# Fitting a helical minibinder to NADPH-dependent 7-cyano-7-deazaguanine reductase

This site on NADPH-dependent 7-cyano-7-deazaguanine reductase posed a problem of mixed chemistry. One helix presented lysines, a histidine and an arginine around a leucine, while nearby strands and loops offered aromatic rings, prolines, a glutamate and backbone polar groups. An 87-residue minibinder had to accommodate both the charges and the nonpolar surfaces. All structures and binding effects described here were predicted by a model, and none is an experimental result.

Target sequence: MPNTDVSSLSMLGQQTETAQSPEEAVLEKVPSNHAGTDYVVRFTAPEFTSLCPMTGQPDFAHIVIDYIPGEWLVESKSLKLFLHSFRNHGAFHEDCSIYIAKRIVELLDPRWLRIGAYWYPRGGIPIDVFWQTGKPPEGVWLPEQGVATYRGRG

Starting binder: HRARIFEGLSDEDYEDQFLDYELFAEPYLALKRLKGDSEQEREYREILERIMERLAREYGINLRDVEEFIEYLRENGDESFTERYFR

Modelled complex:
Amino acid sequence: MPNTDVSSLSMLGQQTETAQSPEEAVLEKVPSNHAGTDYVVRFTAPEFTSLCPMTGQPDFAHIVIDYIPGEWLVESKSLKLFLHSFRNHGAFHEDCSIYIAKRIVELLDPRWLRIGAYWYPRGGIPIDVFWQTGKPPEGVWLPEQGVATYRGRG
Amino acid sequence: HRARIFEGLSDEDYEDQFLDYELFAEPYLALKRLKGDSEQEREYREILERIMERLAREYGINLRDVEEFIEYLRENGDESFTERYFR
Repeated sequence: MPNTDVSSLSMLGQQTETAQSPEEAVLEKVPSNHAGTDYVVRFTAPEFTSLCPMTGQPDFAHIVIDYIPGEWLVESKSLKLFLHSFRNHGAFHEDCSIYIAKRIVELLDPRWLRIGAYWYPRGGIPIDVFWQTGKPPEGVWLPEQGVATYRGRG
Repeated sequence: HRARIFEGLSDEDYEDQFLDYELFAEPYLALKRLKGDSEQEREYREILERIMERLAREYGINLRDVEEFIEYLRENGDESFTERYFR
């Protein structure tokens, strides 16, 4: 059985003081025991919350992140706290989605990563944001993200 | 002090569940503020209800505990909940 070394993590086992902004949040990484193997790790945030910068009302999204690890995996508790830190962060959908993806890329330097951010409308036009670091490696099984289109999408 | 619904949990489980319930509270409270019945408002209500259903399923939210958690937030939650939902 592979053994993940978590001894260097600063967030594990601590009472959480929730970061008040994504810039204050600390994302952590752990070594991958399977570096050199091309496999896809998927994170799903079925409801992500940020603020509309114009009205101060909450905006909601379903976020799916797929990545192929290099040497590092993201530590899941720190990722949860990082995503939670956006709850009071005002940002346009596009900016928020790209920021999340790029912070994870900066931390992990993955072989490949993509984000699908599927925002729920609040009386306006539905917006989805898709980004990837490049072409996925050949020979990798990359499952569909499987998020149902919101209203009016086929 | 912790809300009663979290009594007996380890510190780690408490932290995880508290974050999950805070996340659920956002669409829940947005739904409670939605007072009209225009077509746009009915559509948004359906959206919020779908989000809540997904969160309850994915995070194991116990709906009986939600109202107790909301009362906890009213008394002890950060200023953002008060400013957005409880004024």

Each design was made from the best one so far, the incumbent, and compared with it. Edits always refer to the binder, and target residues are marked as such.

## The helices facing target Phe60

The first design combined Pro27Tyr in helix 1 with Glu58Trp in helix 2. Pro27 had rested on target Phe60, and Glu58 on target Pro46. The pair came out far behind in the prediction. The model could not place the binder reliably, so there were no new contacts to interpret. One or both large rings may have been too bulky.

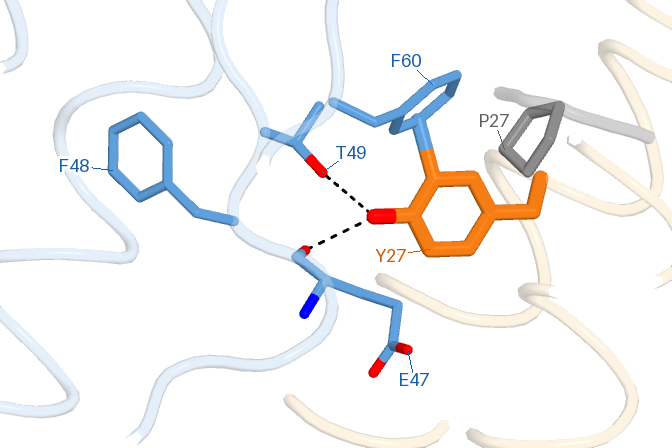
Pro27Tyr near target Glu47, Thr49 and Phe60, with the old side chain in gray, the new one in orange and target residues in blue. Only one of the repeated predictions is pictured each time, with dashes for its possible hydrogen bonds; the description keeps to bonds found in a majority of the models.

Glu22Asp and Ile51Phe were tried together next. Glu22 had hydrogen-bonded to target His84, while Ile51 in helix 2 lay against target Glu47, Phe60 and Tyr120. The result was a large predicted loss, again without a dependable pose. Either the shorter acid or the larger hydrophobe could have been responsible.

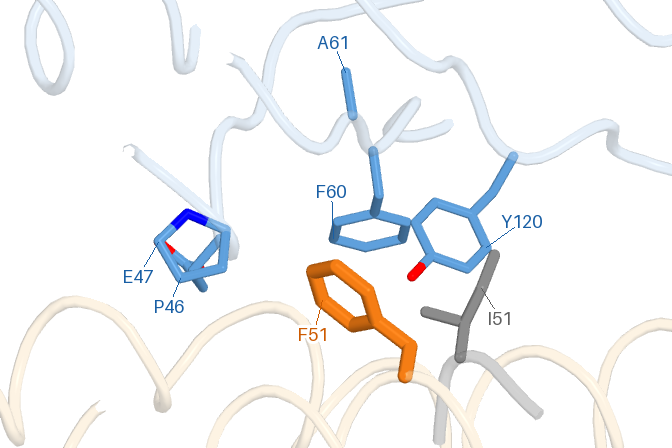
Ile51Phe among target Pro46, Glu47, Phe60 and Tyr120.

Pro27Ala, on its own, replaced the proline lying against target Phe60. Predicted affinity increased, and this design became the incumbent. Ala27 only grazed that ring, and the binder shifted. Glu22 gained a salt bridge to target Arg87, and Glu26 and Ala30 settled against target Pro58. In exchange, Glu26 left target Thr49 and Phe60, and Asp16 lost a backbone hydrogen bond to target Lys80. Alanine restores the backbone NH that proline lacks, so it probably let helix 1 reseat without adding the bulk of a tyrosine.

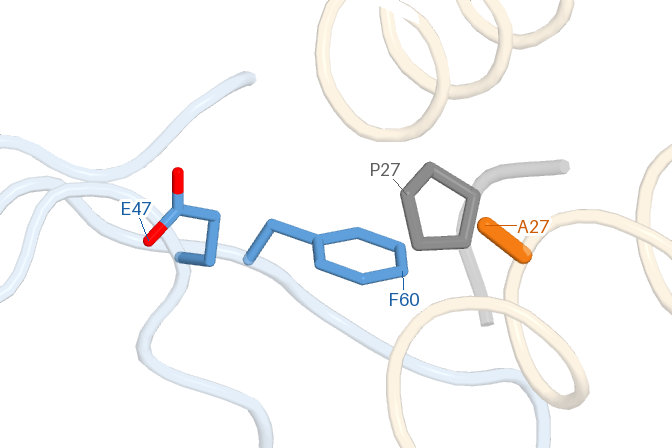
Pro27Ala beside target Glu47 and Phe60.

## Helix 1 and the target's basic helix

Glu15Leu came paired with Gln40Glu. Glu15 had formed a salt bridge with target Lys77, and Gln40 in helix 2 had touched target Gly123 and hydrogen-bonded to its backbone. The design came out ahead in the prediction, and both edits were carried forward. Leu15 now leaned on target Leu81, which binder Leu19 no longer touched, and Glu40 kept its contact without the hydrogen bond. Tyr44 reached target Gln57, while Asp20 lost its salt bridge to target Lys80. The leucine pairing plausibly outweighed an exposed charge pair, although neither edit was tested alone.

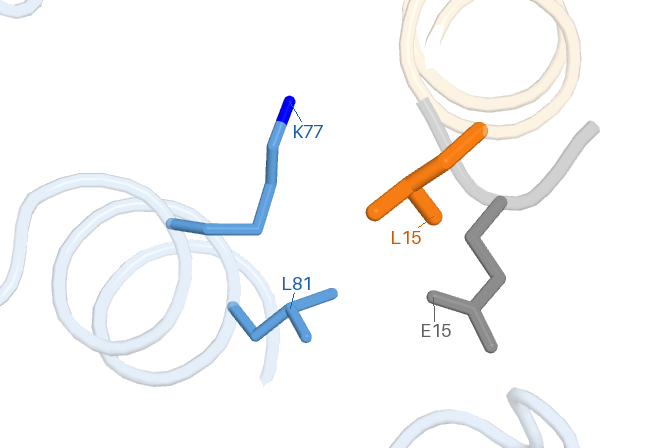
Glu15Leu with target Lys77 and Leu81.

Glu22Asp then returned by itself, shortening the acid that engaged target His84 and Arg87. It was predicted to be harmless but offered no clear gain, so the incumbent stayed. Asp22 kept both interactions, and target Arg87 gained a salt bridge with binder Glu26 while losing one with Asp78. Either length of acid apparently served. That cast suspicion on Ile51Phe in the earlier pair, though the binder had changed since then.

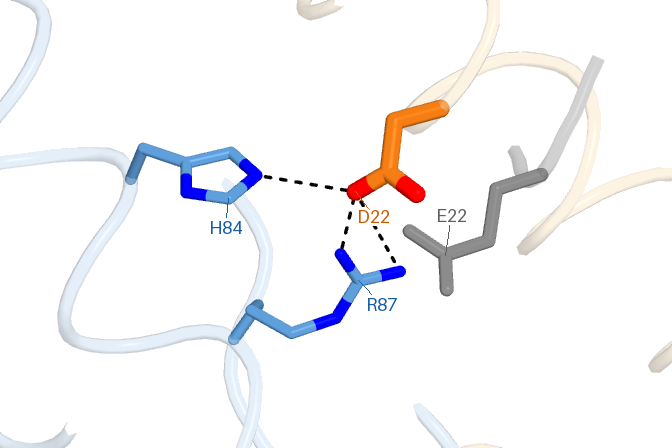
Glu22Asp with target His84 and Arg87.

Leu15Tyr and Glu22Gln changed the leucine on target Leu81 and the acid on target His84 and Arg87. Predicted affinity decreased sharply. Tyr15 lay against target Glu17 instead, and Gln22 touched target His84 with neither the hydrogen bond nor the salt bridge. Losing the leucine pairing, the charge or both could explain the drop.

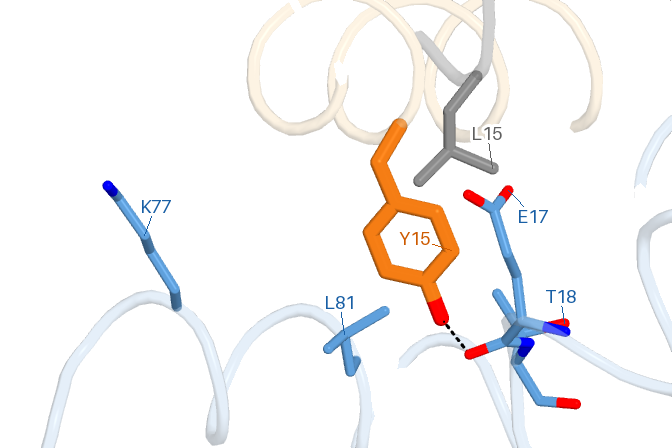
Leu15Tyr among target Glu17, Thr18, Lys77 and Leu81.

## The arginines of helix 2

Arg54Val replaced a side chain that ran along target Glu47 and formed a salt bridge with it. This edit was predicted to be harmful. Valine scarcely reached the glutamate, which suggested that the position benefited from arginine's length, its positive charge or both.

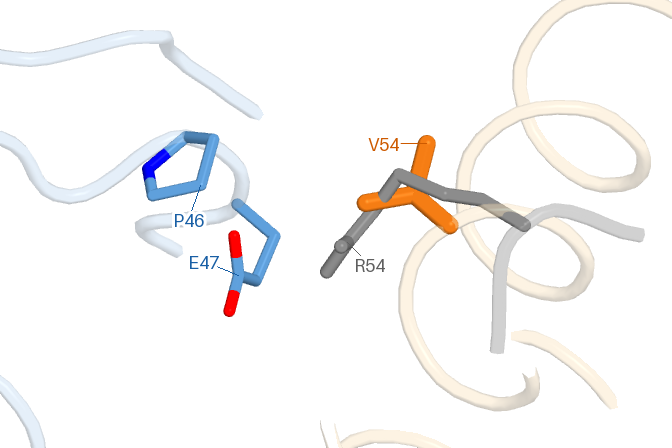
Arg54Val near target Pro46 and Glu47.

Arg50Met altered a residue that only brushed target Tyr150. The prediction was essentially unchanged, and the edit was not kept. Met50 rested on target Tyr120, and Arg54 gained a hydrogen bond to that tyrosine while giving up its packing against target Glu47. These small changes may have cancelled out.

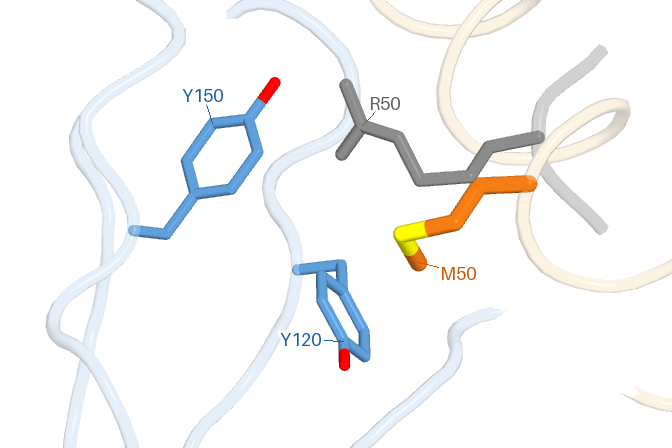
Arg50Met with target Tyr120 and Tyr150.

## Packing along helices 1 and 2

Leu15Tyr was next combined with Glu22Val, again changing the partners of target Leu81, His84 and Arg87. A large predicted loss followed. In a shifted pose, Tyr15 touched target Leu81 and Val22 touched target Arg87, but valine could supply neither polar interaction. Both designs with Tyr15 also lacked the acid at position 22, so the costs of bulk and lost charge could not be separated.

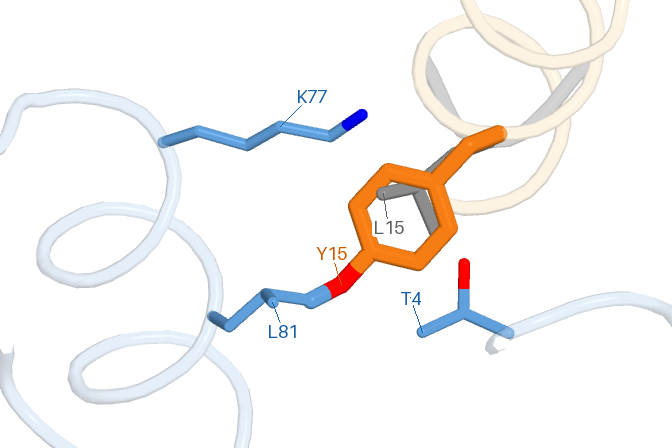
Leu15Tyr near target Thr4, Lys77 and Leu81, with the old binder laid onto the new pose.

Tyr44Ile exchanged a helix 2 residue that lay against target Gln57 and Arg122 and hydrogen-bonded to the backbone of target Pro58. It fell far behind in the prediction, and no trustworthy complex emerged. Isoleucine lacks both the flat ring and the hydroxyl, so tyrosine's combination of reach, packing and hydrogen bonding probably anchored this region.

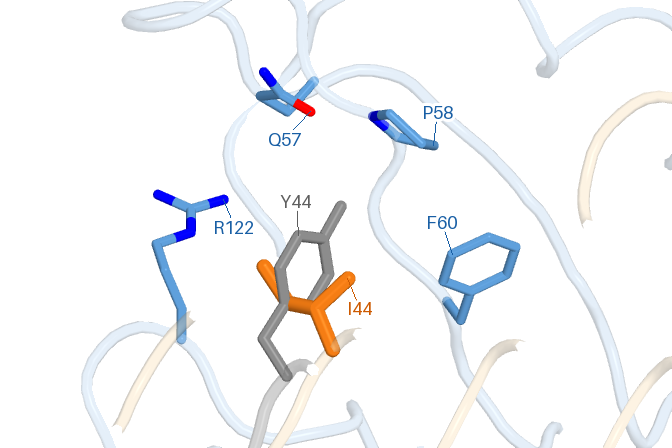
Tyr44Ile among target Gln57, Pro58, Phe60 and Arg122.

Glu43Asn and Ile51Asn put two asparagines into helix 2. Glu43 had hydrogen-bonded to the backbone of target Gly123, and Ile51 had sat against target Glu47 and Phe60. The pair was predicted to be very harmful, and the binder's placement became uncertain. Asparagine is a poor helix former and a polar substitute for isoleucine, and either property could have mattered.

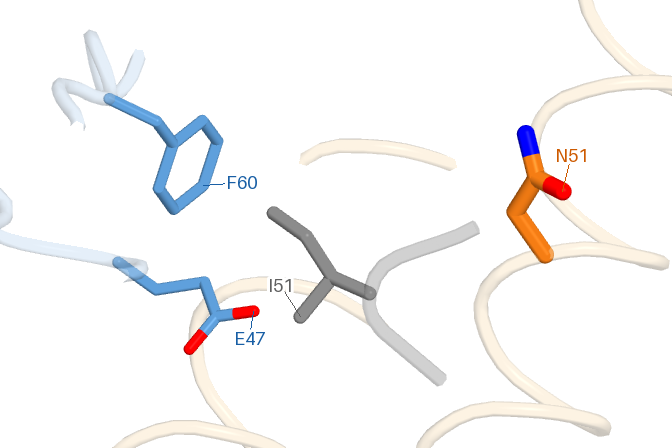
Ile51Asn by target Glu47 and Phe60, with the variant laid onto the earlier design's pose.

Leu15Glu was paired with Ser80Ala in helix 4. Leu15 had contacted target Leu81, and Ser80 target Asn88. Predicted affinity decreased. Both contacts survived, and Glu15 even regained its salt bridge to target Lys77, so the contacts alone did not explain the loss. Holding a carboxylate beside a leucine may have carried a desolvation cost.

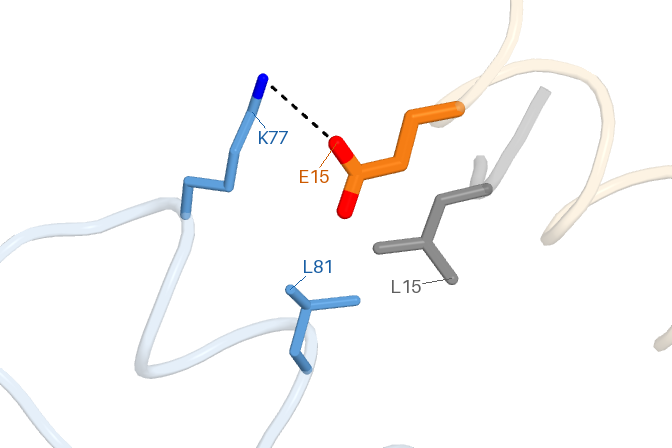
Leu15Glu with target Lys77 and Leu81.

Another design joined Leu15Glu to Ala30Met, changing the residues on target Leu81 and Pro58, respectively. Here the predicted loss was large. Glu15 paired with target Lys77 but left the leucine, while Met30 stayed on the proline. Tyr44 lost target Gln57, and binder Arg84 came close to the like charge of target Arg87. Both reversions were consistent with a preference for leucine at position 15, and methionine's bulk may have added strain.

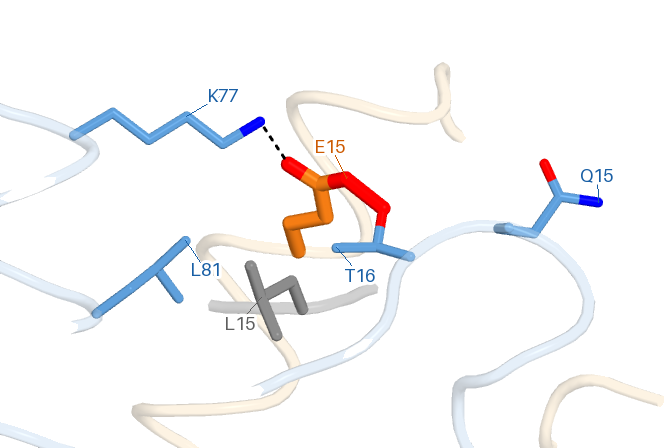
Leu15Glu among target Gln15, Thr16, Lys77 and Leu81.

## Helix 2 and the binder loop at Asp78

Arg54Trp and Asp78Leu exchanged two charged residues for hydrophobic ones. Arg54 had paired with target Glu47, while Asp78 made a salt bridge to target Arg87 and a hydrogen bond to target Asn88. This design came out far behind in the prediction, with no well-defined binding mode. Removing two complementary charges was a likely cause, although their shares remained unknown.

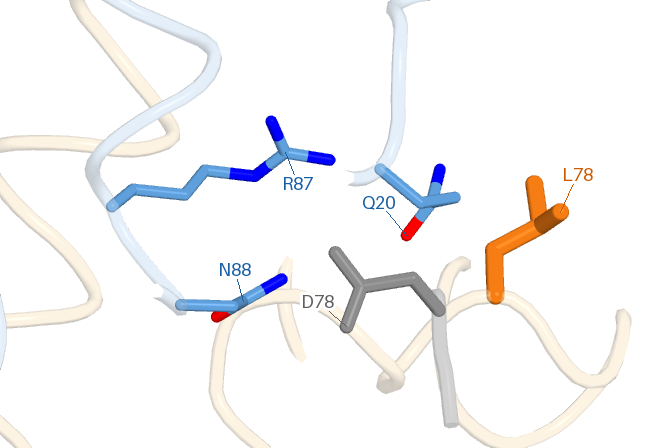
Asp78Leu near target Gln20, Arg87 and Asn88, with the variant laid onto the earlier design's pose.

Glu39Pro and Ile47Thr both fell in helix 2. Glu39 had no consistent target contact, and Ile47 lay against target Tyr120 and Tyr150. Together they gave a predicted gain and entered the incumbent. Thr47 left target Tyr150 but stayed on target Tyr120 and added a hydrogen bond to the backbone of target Pro121, a residue that binder Glu43 now also touched. Threonine probably suited this loop by combining a branched shape with a hydroxyl. Pro39 made no lasting contact, but it could have contributed by shaping the helix.

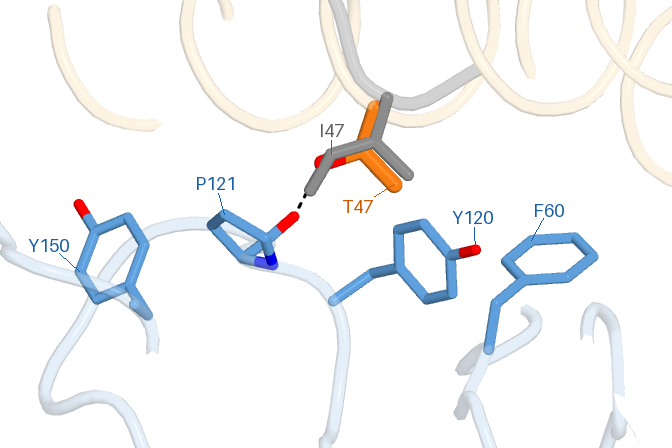
Ile47Thr among target Phe60, Tyr120, Pro121 and Tyr150.

## The whole interface

That design was the best overall and stood far ahead of the starting binder in the prediction. It carried Glu15Leu, Pro27Ala, Glu39Pro, Gln40Glu and Ile47Thr.

Final binder: HRARIFEGLSDEDYLDQFLDYELFAEAYLALKRLKGDSPEEREYRETLERIMERLAREYGINLRDVEEFIEYLRENGDESFTERYFR

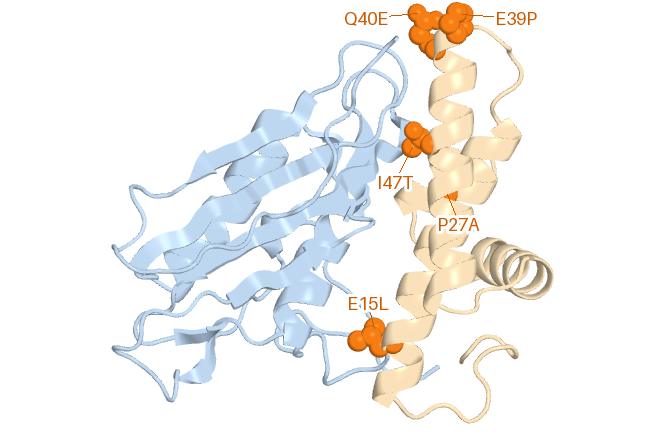
The final complex, with the target in pale blue, the binder in pale orange and side chains that differ from the start as orange spheres.

On helix 1, the predictions favored leucine at position 15 against target Leu81, an acid of either length at 22 for target His84 and Arg87, and a small, helix-friendly residue at 27. On helix 2, they favored tyrosine at 44, threonine at 47 beside target Pro121, isoleucine at 51 on target Phe60, and arginine at 54 opposite target Glu47. The loop acid at 78 gave target Arg87 another partner. Single edits supported the preferences at 27, 44 and 54 and the tolerance at 22, while the rest depended on paired edits.

The predictions disfavored replacing Tyr44 with isoleucine or Arg54 with valine. Designs that removed the acids facing target Arg87, or put large aromatic rings at existing contacts, also fell behind. Overall, the modelled target preferred modestly sized side chains on its nonpolar patches, with the key charge pairs and backbone hydrogen bonds kept around them.